A protein surface that mixes greasy side chains with charged and polar ones sets a binder two tasks: it must cover the former and repay the latter for any water it displaces. The target here, a HIT domain-containing protein from Gammaproteobacteria, offered such a surface, formed mainly by two helices and nearby loops. The binder was an antibody Fv.

Target sequence: MSTFQLAPELVRDCIELTDWPLCKLLLLNDSQYPWFILVPRVSGMREIIDLSAEQQQLFWQESAQLSHLIKAVFNPHKLNVAALGNMVPQLHVHHIARFEHDAAWPKPVWGLLPPIPYSDQQIAEIKQALDI

Starting Fv: VH: QVQLVQSGAEVKKPGASVKVSCKASGYTFLSHNMHWVRQAPGQGLEWVGWIILYRGRAFYAQKFRGRVTMTRDTSISTAYMELSRLRSDDTAVYYCARMILLGRGRRGGELPWGRGTLVTVSS VL: QAVLTQPPSVSGAPGQRVTISCTGSSSNPEAFGGVHWYQQLPGTAPKLLIYENNPWSSGVPDRFSGSKSGTSASLAITGLQAEDEADYYCQSYDTSLDAVVFGGGTQLTVL

Predicted complex (target, then binder):
């Protein structure tokens, strides 16, 4: 097993919430959006298709689990689910709760507004509500 | 079209158990939560707990821990609350409801409440 | 359990403005949800009226509004009407208890 390391940009910009069987679950440190990221803990992966067939199935199961939790806790208008890797090529998949009144609606959240960090209390509330 | 239909009123003796059902229709059951709230006659609202329907994992107010169990049957889109070792002060209307826990919600989104189930303990 | 304190009753004449206070025992939590308000008409289930400071849906008249300052929140009703006679509950999430908390409720009487 290769040593997995989270990309420096993700370490800088995210809060590590927990490890699931395949993925590390991150919270993007911008309290304007409930913005979660799954990173498969497999060294050298850039695309979902680089994962083995079994790992792709497990990834999808963990993505579905996260999506259901986000909906149960945050009650969003929509989820945005995307893998964008132009600046950070390590495979990471965004799961973003979107609201018709959120700061970026209806545009994608990337690059629009400076982030507003979470407080420690807000992070604790999120972990508790998601049961993680 | 979105609605929560609860089971009918029940009369129980002290020490018994009651299981109230709440059937959901008009939306994707597993993608949401279910809360239970009770209201004793002439009293205010009291939160009993909630369940993450996808996982079946429930969370209970401290007052009810050890006496309440919340479950669901995904095949019939139904949530349940069972309260054991009933006492006369458990007499109340029990509501199931969707509620917003942490998010800001979708304005105007459907957050239904059931009509309530009256549980009367002892006569 | 955490306490959200509301006056047991308030009253007002038609056309007047009334406010209903909701005071927490803890400092301002940094929750997403904030404080919400439910209306319960006689013989009915509660209905979400105000989400944070604003009407939840277009079915809620604009004369209902919320506000929050420090550990207190308020529901304001302007242009009071007879149909506003109901019980009103504030609600929040208490992270120390991992629980939803309702205020004790306020009975509004329209004179």
């Amino acid at each position: 097993m290769s040593t997995f390391q989270l990309a420096p940009e993700l370490v800088r910009d995210c809060i590590e919430l927990t490890d699931w069987p395949l993925c590390k679950l991150l919270l993007l440190n911008d309290s304007q959006y409930p913005w979660f990221i799954l990173v498969p803990r497999v060294s050298g992966m850039r695309e979902i298709i680089d994962l083995s067939a079994e790992q792709q199935q497990l990834f999808w199961q963990e993505s579905a689990q996260l999506s259901h939790l986000i909906k149960a806790v945050f009650n969003p208008h929509k989820l945005n689910v995307a893998a964008l890797g132009n600046m950070v090529p390590q495979l990471h998949v965004h799961h973003i709760a979107r609201f018709e009144h959120d700061a970026a609606w209806p545009k994608p959240v990337w690059g629009l507004l400076p982030p507003i960090p979470y407080s420690d209390q807000q992070i604790a509330e999120i972990k508790q509500a998601l049961d993680i | 079209q979105v609605q929560l239909v609860q089971s009918g009123a029940e009369v129980k003796k002290p020490g018994a158990s009651v299981k109230v059902s709440c059937k959901a229709s008009g939306y994707t059951f597993l993608s949401h939560n279910m809360h239970w709230v009770r209201q004793a006659p002439g009293q205010g609202l009291e939160w009993v707990g909630w369940i993450i329907l996808y996982r079946g994992r429930a969370f209970y107010a401290q007052k009810f821990r050890g006496r309440v169990t919340m479950t669901r049957d995904t095949s019939i889109s139904t949530a349940y609350m069972e309260l054991s070792r009933l006492r006369s002060d458990d007499t109340a209307v029990y509501y199931c409801a969707r509620m917003i826990l942490l998010g800001r919600g979708r304005r105007g989104g459907e957050l239904p409440w059931g009509r309530g189930t009256l549980v009367t303990v002892s006569s | 359990q955490a306490v959200l304190t509301q006056p047991p009753s308030v009253s007002g004449a038609p056309g007047q403005r009334v406010t209903i206070s909701c005071t927490g025992s803890s400092s301002n939590p940094e929750a997403f949800g904030g404080v919400h308000w439910y209306q319960q008409l006689p013989g009915t289930a509660p209905k979400l009226l105000i989400y944070e400071n604003n009407p939840w849906s277009s079915g809620v008249p604009d004369r209902f509004s919320g506000s929050k300052s420090g550990t207190s929140a308020s529901l304001a009703i302007t242009g009071l009407q007879a149909e506003d006679e109901a019980d009103y509950y504030c609600q929040s999430y208490d992270t120390s208890l991992d629980a939803v908390v309702f205020g004790g409720g306020t009975q509004l009487t329209v004179l």

Nothing was measured: all structures and effects on binding were a prediction model's guesses, presumably reasonable ones.

The prefixes H: and L: mark the binder's heavy and light chains, and target residues carry no prefix. Numbering is sequential along each chain. Every step was made on, and compared with, the best design so far, called the reference.

## Step 1: H:S31R + H:G105Q

Pairing H:S31R in CDR-H1 with H:G105Q in CDR-H3 was predicted to diminish binding greatly. The serine had rested against K71, and the glycine backbone had hydrogen-bonded to H101, but the variant could not be placed reliably. Repulsion between arginine and K71 was one possible cause, and the loss of glycine's flexibility another.

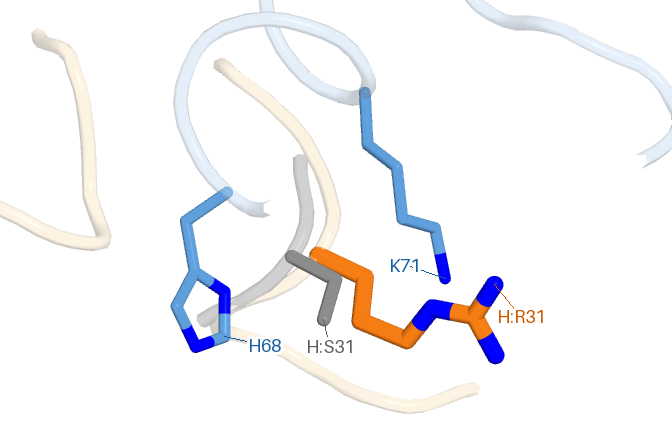
H:S31R is laid onto the earlier pose near H68 and K71, with the old side chain gray, the new one orange and target residues blue. Here and below, any dashes link polar atoms that lie close in one sampled model; some don't hold up in repeat predictions, and the text doesn't count them.

## Step 2: H:W50V + H:G103I

The variant H:W50V + H:G103I was inferior by the score. H:W50 in CDR-H2 had only grazed V73 and A129, as H:G103 in CDR-H3 had F74, yet no dependable complex emerged without them. Either might have helped to shape its loop.

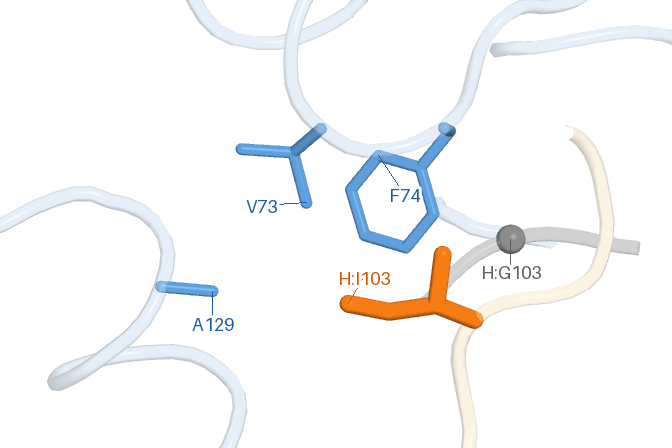
H:G103I is shown with target V73, F74 and A129.

## Step 3: L:D98R

A charge reversal in CDR-L3, L:D98R, was predicted to boost binding and entered the reference. Arginine kept the aspartate's contact with Q128 and added a salt bridge to D131, so a positive charge apparently suited this acidic neighbourhood. L:Y93 and the L:T95 backbone also gained hydrogen bonds to Q128, while the L:E30 backbone lost one to Q122.

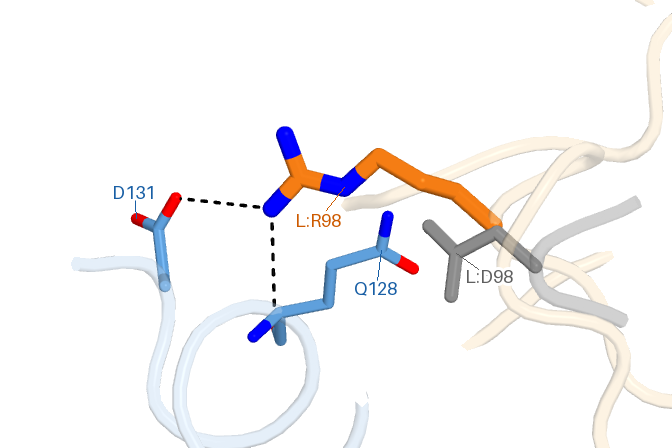
L:D98R appears beside target Q128 and D131.

## Step 4: H:S31D

With H:S31D in CDR-H1, the design was far superior by the score and became the reference. Like the serine, aspartate touched K71 and hydrogen-bonded to H68, but it added a salt bridge to K71 and a backbone hydrogen bond with A72. Elsewhere, H:N33 lost its bond to A72, H:W50 settled against A129, and H:R104 bonded to the backbone of target S31. Pairing with the lysine's charge was the likeliest source of the gain.

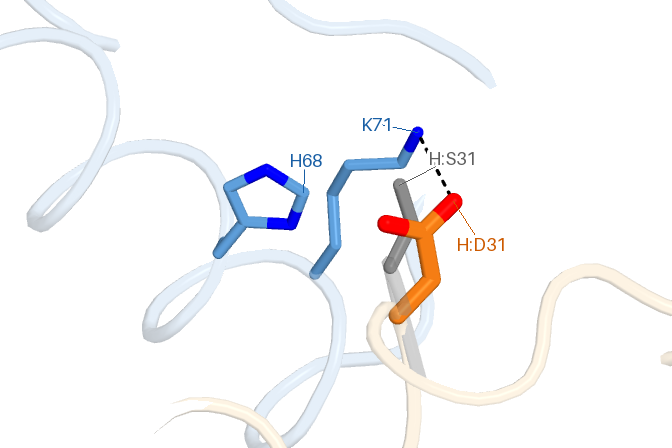
H:S31D is drawn with target H68 and K71.

## Step 5: L:T95S

The CDR-L3 edit L:T95S left the score essentially unchanged and was not kept. Removing threonine's methyl group cost the packing against E125, while the backbone hydrogen bond to Q128 survived. That small contact seemed to count for little by itself.

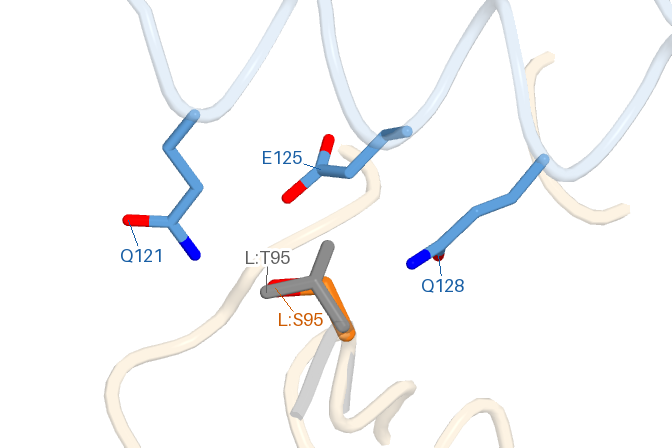
L:T95S is shown among target Q121, E125 and Q128.

## Step 6: L:R98Q

Predicted binding diminished with L:R98Q, so the arginine stayed. In the current reference it lay against Q128 and hydrogen-bonded to that residue's backbone, and its bridge to D131 was no longer seen. Glutamine retained only the packing, which suggested that the hydrogen bond or the positive charge had been useful.

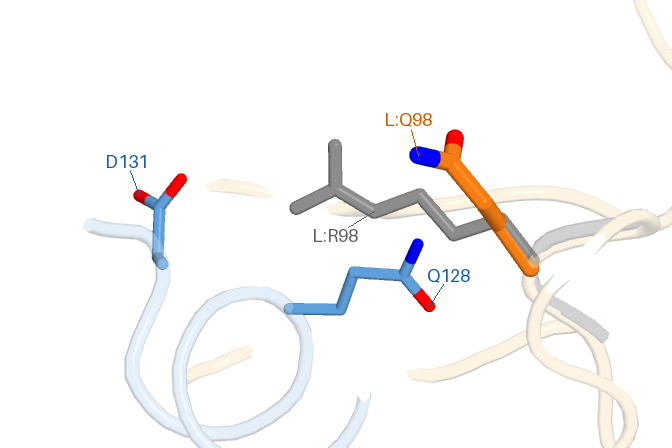
L:R98Q is seen with target Q128 and D131.

## Step 7: H:R57Y + L:A31H

Together, H:R57Y in CDR-H2 and L:A31H in CDR-L1 were far inferior by the score. The arginine had formed a salt bridge with D131, and the alanine had just brushed Q121 and E125. The variant had no trustworthy binding geometry. The lost charge pair, crowding by histidine, or both could have been responsible.

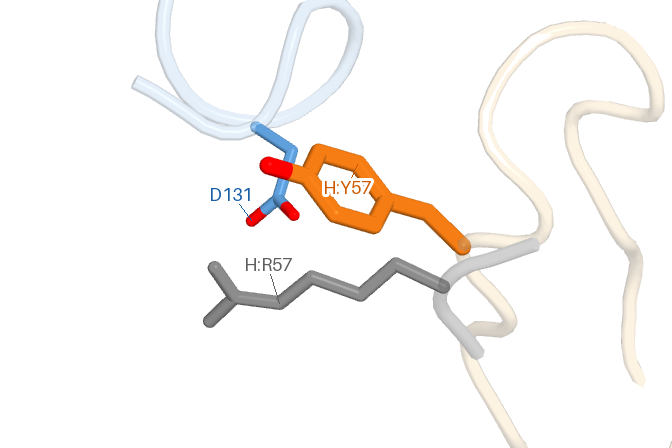
H:R57Y is pictured next to target D131.

## Step 8: H:R104L

H:R104L in CDR-H3 scored about level with the reference and was set aside. Arginine had contacted F99 and hydrogen-bonded to the backbone of target S31, whereas leucine leaned on F74. The new hydrophobic contact may have offset what was lost.

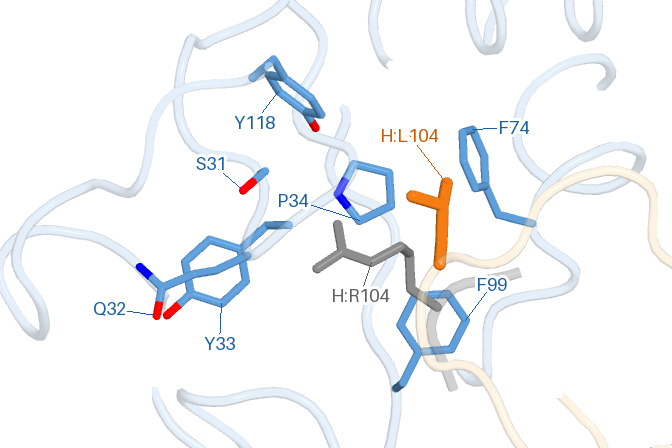
H:R104L is shown with target residues including S31, F74 and F99.

## Step 9: H:I100N

The edit H:I100N in CDR-H3 made no appreciable difference to predicted binding, and the reference stood. Isoleucine had packed against N75, while asparagine scarcely reached V73 and N75. H:G103 gained a backbone hydrogen bond with V73 as H:L102 lost touch with A129, perhaps an even trade.

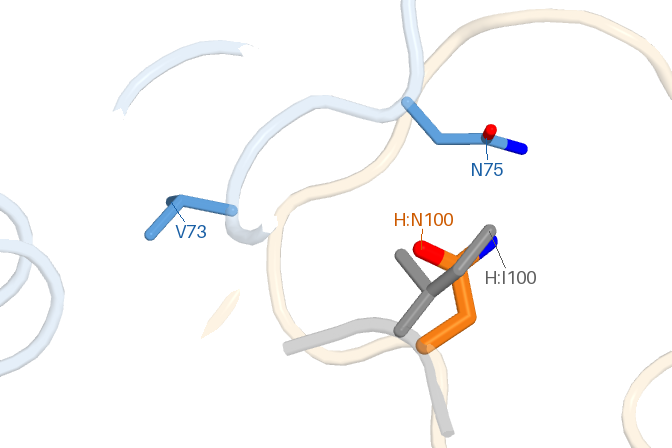
H:I100N appears with target V73 and N75.

## Step 10: H:I52L + H:L102M

Two conservative edits, H:I52L + H:L102M, gave a design inferior by the score. In CDR-H2, leucine met L69 where isoleucine had met D131. In CDR-H3, methionine kept the contacts of H:L102 with V73, F74, I126 and A129 but lost E125. Side-chain shape probably mattered as well as hydrophobicity, although neither edit could be blamed alone.

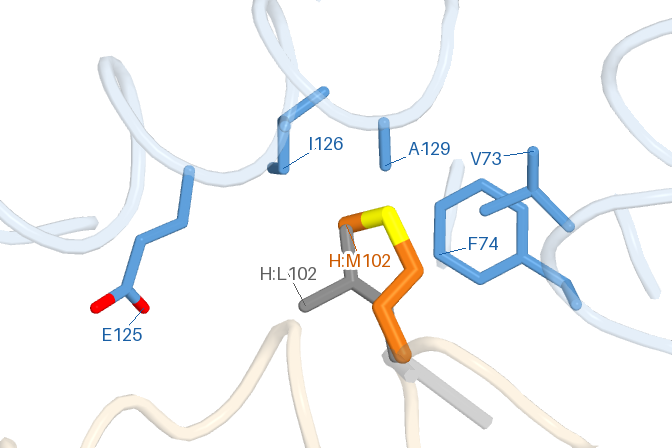
H:L102M is drawn among target V73, F74, E125, I126 and A129.

## Step 11: H:R55F

H:R55F in CDR-H2 was predicted to diminish binding. Arginine had lain against L69, hydrogen-bonded to Q65 and the D131 backbone, and formed a salt bridge with D131. Phenylalanine covered Q65, H68 and L69 but could make none of those polar bonds, and H:D31 lost its hydrogen bonds to H68 and A72. Aromatic packing seemed a poor exchange for this network.

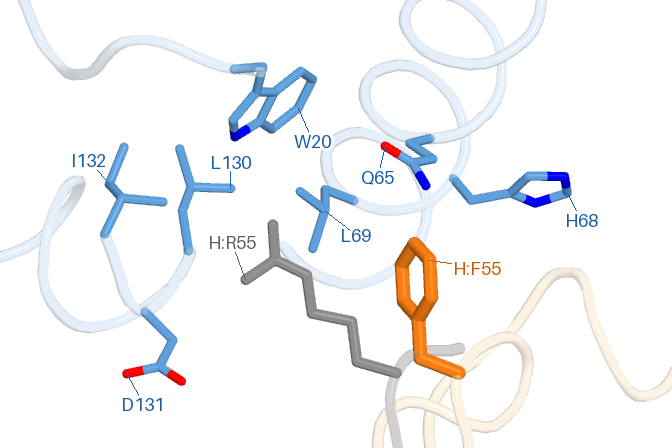
H:R55F is shown with target residues including Q65, H68, L69 and D131.

## Step 12: H:D31V

By the score, H:D31V was far inferior to the reference. Valine touched H68 and K71, but the salt bridge and both of the aspartate's hydrogen bonds disappeared, and several CDR-H2 contacts were lost too. Since aspartate had also outdone serine, its charge probably mattered more than simply filling the space.

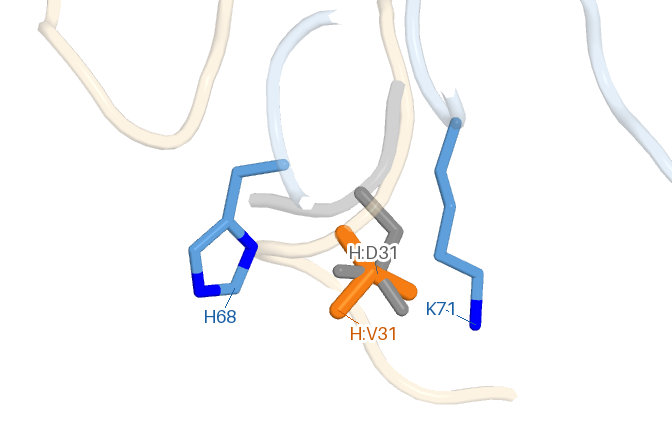
H:D31V is seen beside target H68 and K71.

## Step 13: H:R55L

Predicted binding diminished sharply with H:R55L. Leucine could not reproduce the arginine's bonds to Q65 and D131, and the model found no convincing placement for the Fv. Two hydrophobic replacements had now fallen short, which pointed to a need for arginine's polar tip despite the nearby L69.

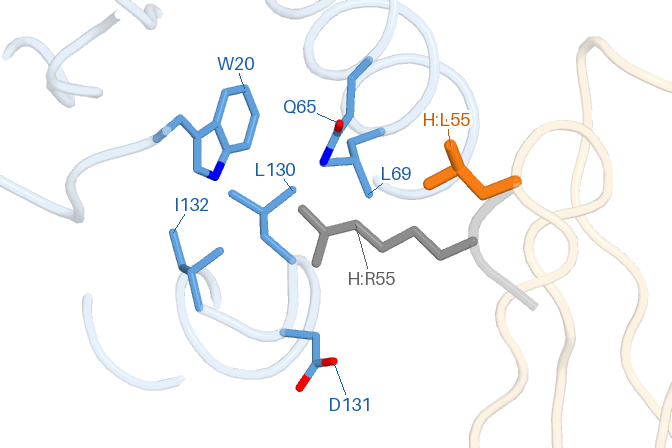
H:R55L is pictured with target residues including Q65, L69 and D131.

## Step 14: H:I52D

Placing an acid in CDR-H2 through H:I52D proved inferior by the score. Isoleucine had rested on D131, whereas aspartate only skimmed L69, and H:R55 lost its salt bridge to D131. The new carboxylate may have repelled the target's acid or competed with it for the arginine.

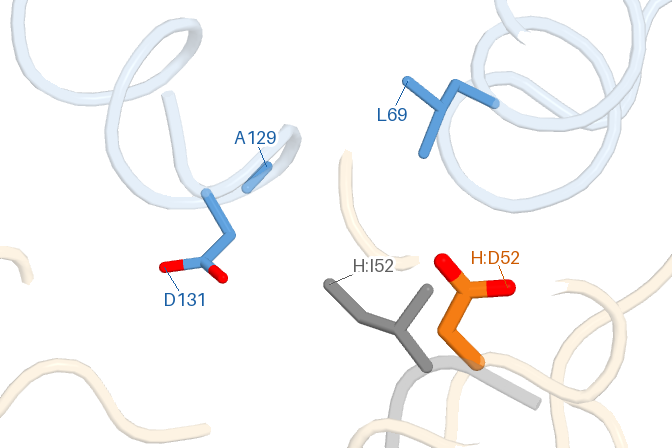
H:I52D is drawn with target L69, A129 and D131.

## Step 15: L:G34S + L:T95V

The pair L:G34S + L:T95V was predicted to boost binding, and both edits joined the reference. The CDR-L1 position made no stable target contact as either glycine or serine. In CDR-L3, valine preserved threonine's packing against E125 and backbone bond to Q128 while also reaching A124. H:R55 and H:L101 gained packing, and H:R106 formed a backbone hydrogen bond with F74. Exchanging a hydroxyl for a methyl plausibly suited the nonpolar A124, but an indirect contribution from L:G34S could not be excluded.

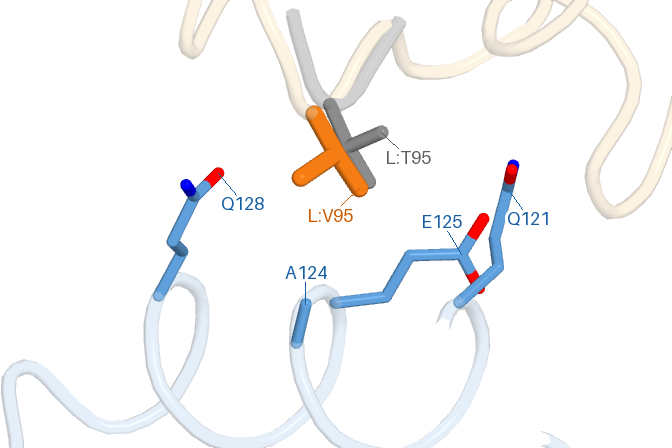
L:T95V appears among target Q121, A124, E125 and Q128.

## Step 16: H:D31N + H:R57Y

The combination H:D31N + H:R57Y was far inferior by the score. It removed the charges that had paired with K71 and D131, respectively, and no reliable complex was predicted. H:R57Y had now featured in two large losses, but never alone, so its share remained uncertain.

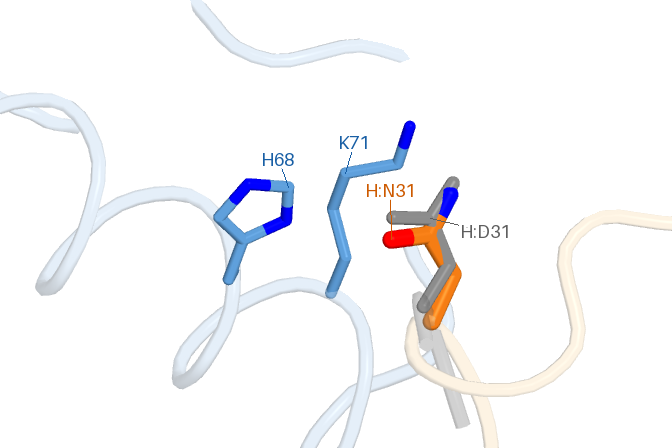
H:D31N is shown next to target H68 and K71.

## The final design

The best design overall was that of step 15, carrying H:S31D + L:G34S + L:T95V + L:D98R. It was far superior to the start by the score, and its interface was predicted with confidence.

Final Fv: VH: QVQLVQSGAEVKKPGASVKVSCKASGYTFLDHNMHWVRQAPGQGLEWVGWIILYRGRAFYAQKFRGRVTMTRDTSISTAYMELSRLRSDDTAVYYCARMILLGRGRRGGELPWGRGTLVTVSS VL: QAVLTQPPSVSGAPGQRVTISCTGSSSNPEAFGSVHWYQQLPGTAPKLLIYENNPWSSGVPDRFSGSKSGTSASLAITGLQAEDEADYYCQSYDVSLRAVVFGGGTQLTVL

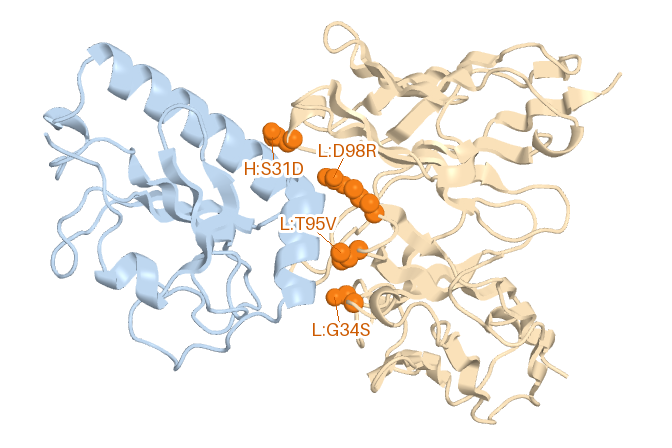
The whole final complex is shown with the target pale blue, the binder pale orange and the side chains that differ from the start as orange spheres.

## What the target wanted from a binder

Above all, the predictions favored matched charges: aspartate at H:31 facing K71, and arginine at H:55, and probably H:57, facing D131. At L:98, beside Q128, arginine was preferred to aspartate or glutamine, although its polar bonds varied among the models.

The favored design covered the hydrophobic patch of V73, I126 and A129 with leucine at H:102, supported by H:W50 and H:L101, and kept isoleucine at H:52. Valine at L:95, against A124 and E125, was favored in company with serine at L:34. H:100 and H:104 each tolerated a quite different side chain.

The predictions argued against hydrophobic replacements at H:31 or H:55 and against an acid at H:52, close to D131. Less certainly, because the edits came in pairs, they also discouraged arginine or asparagine at H:31, tyrosine at H:57, and larger residues in place of the glycines at H:103 and H:105.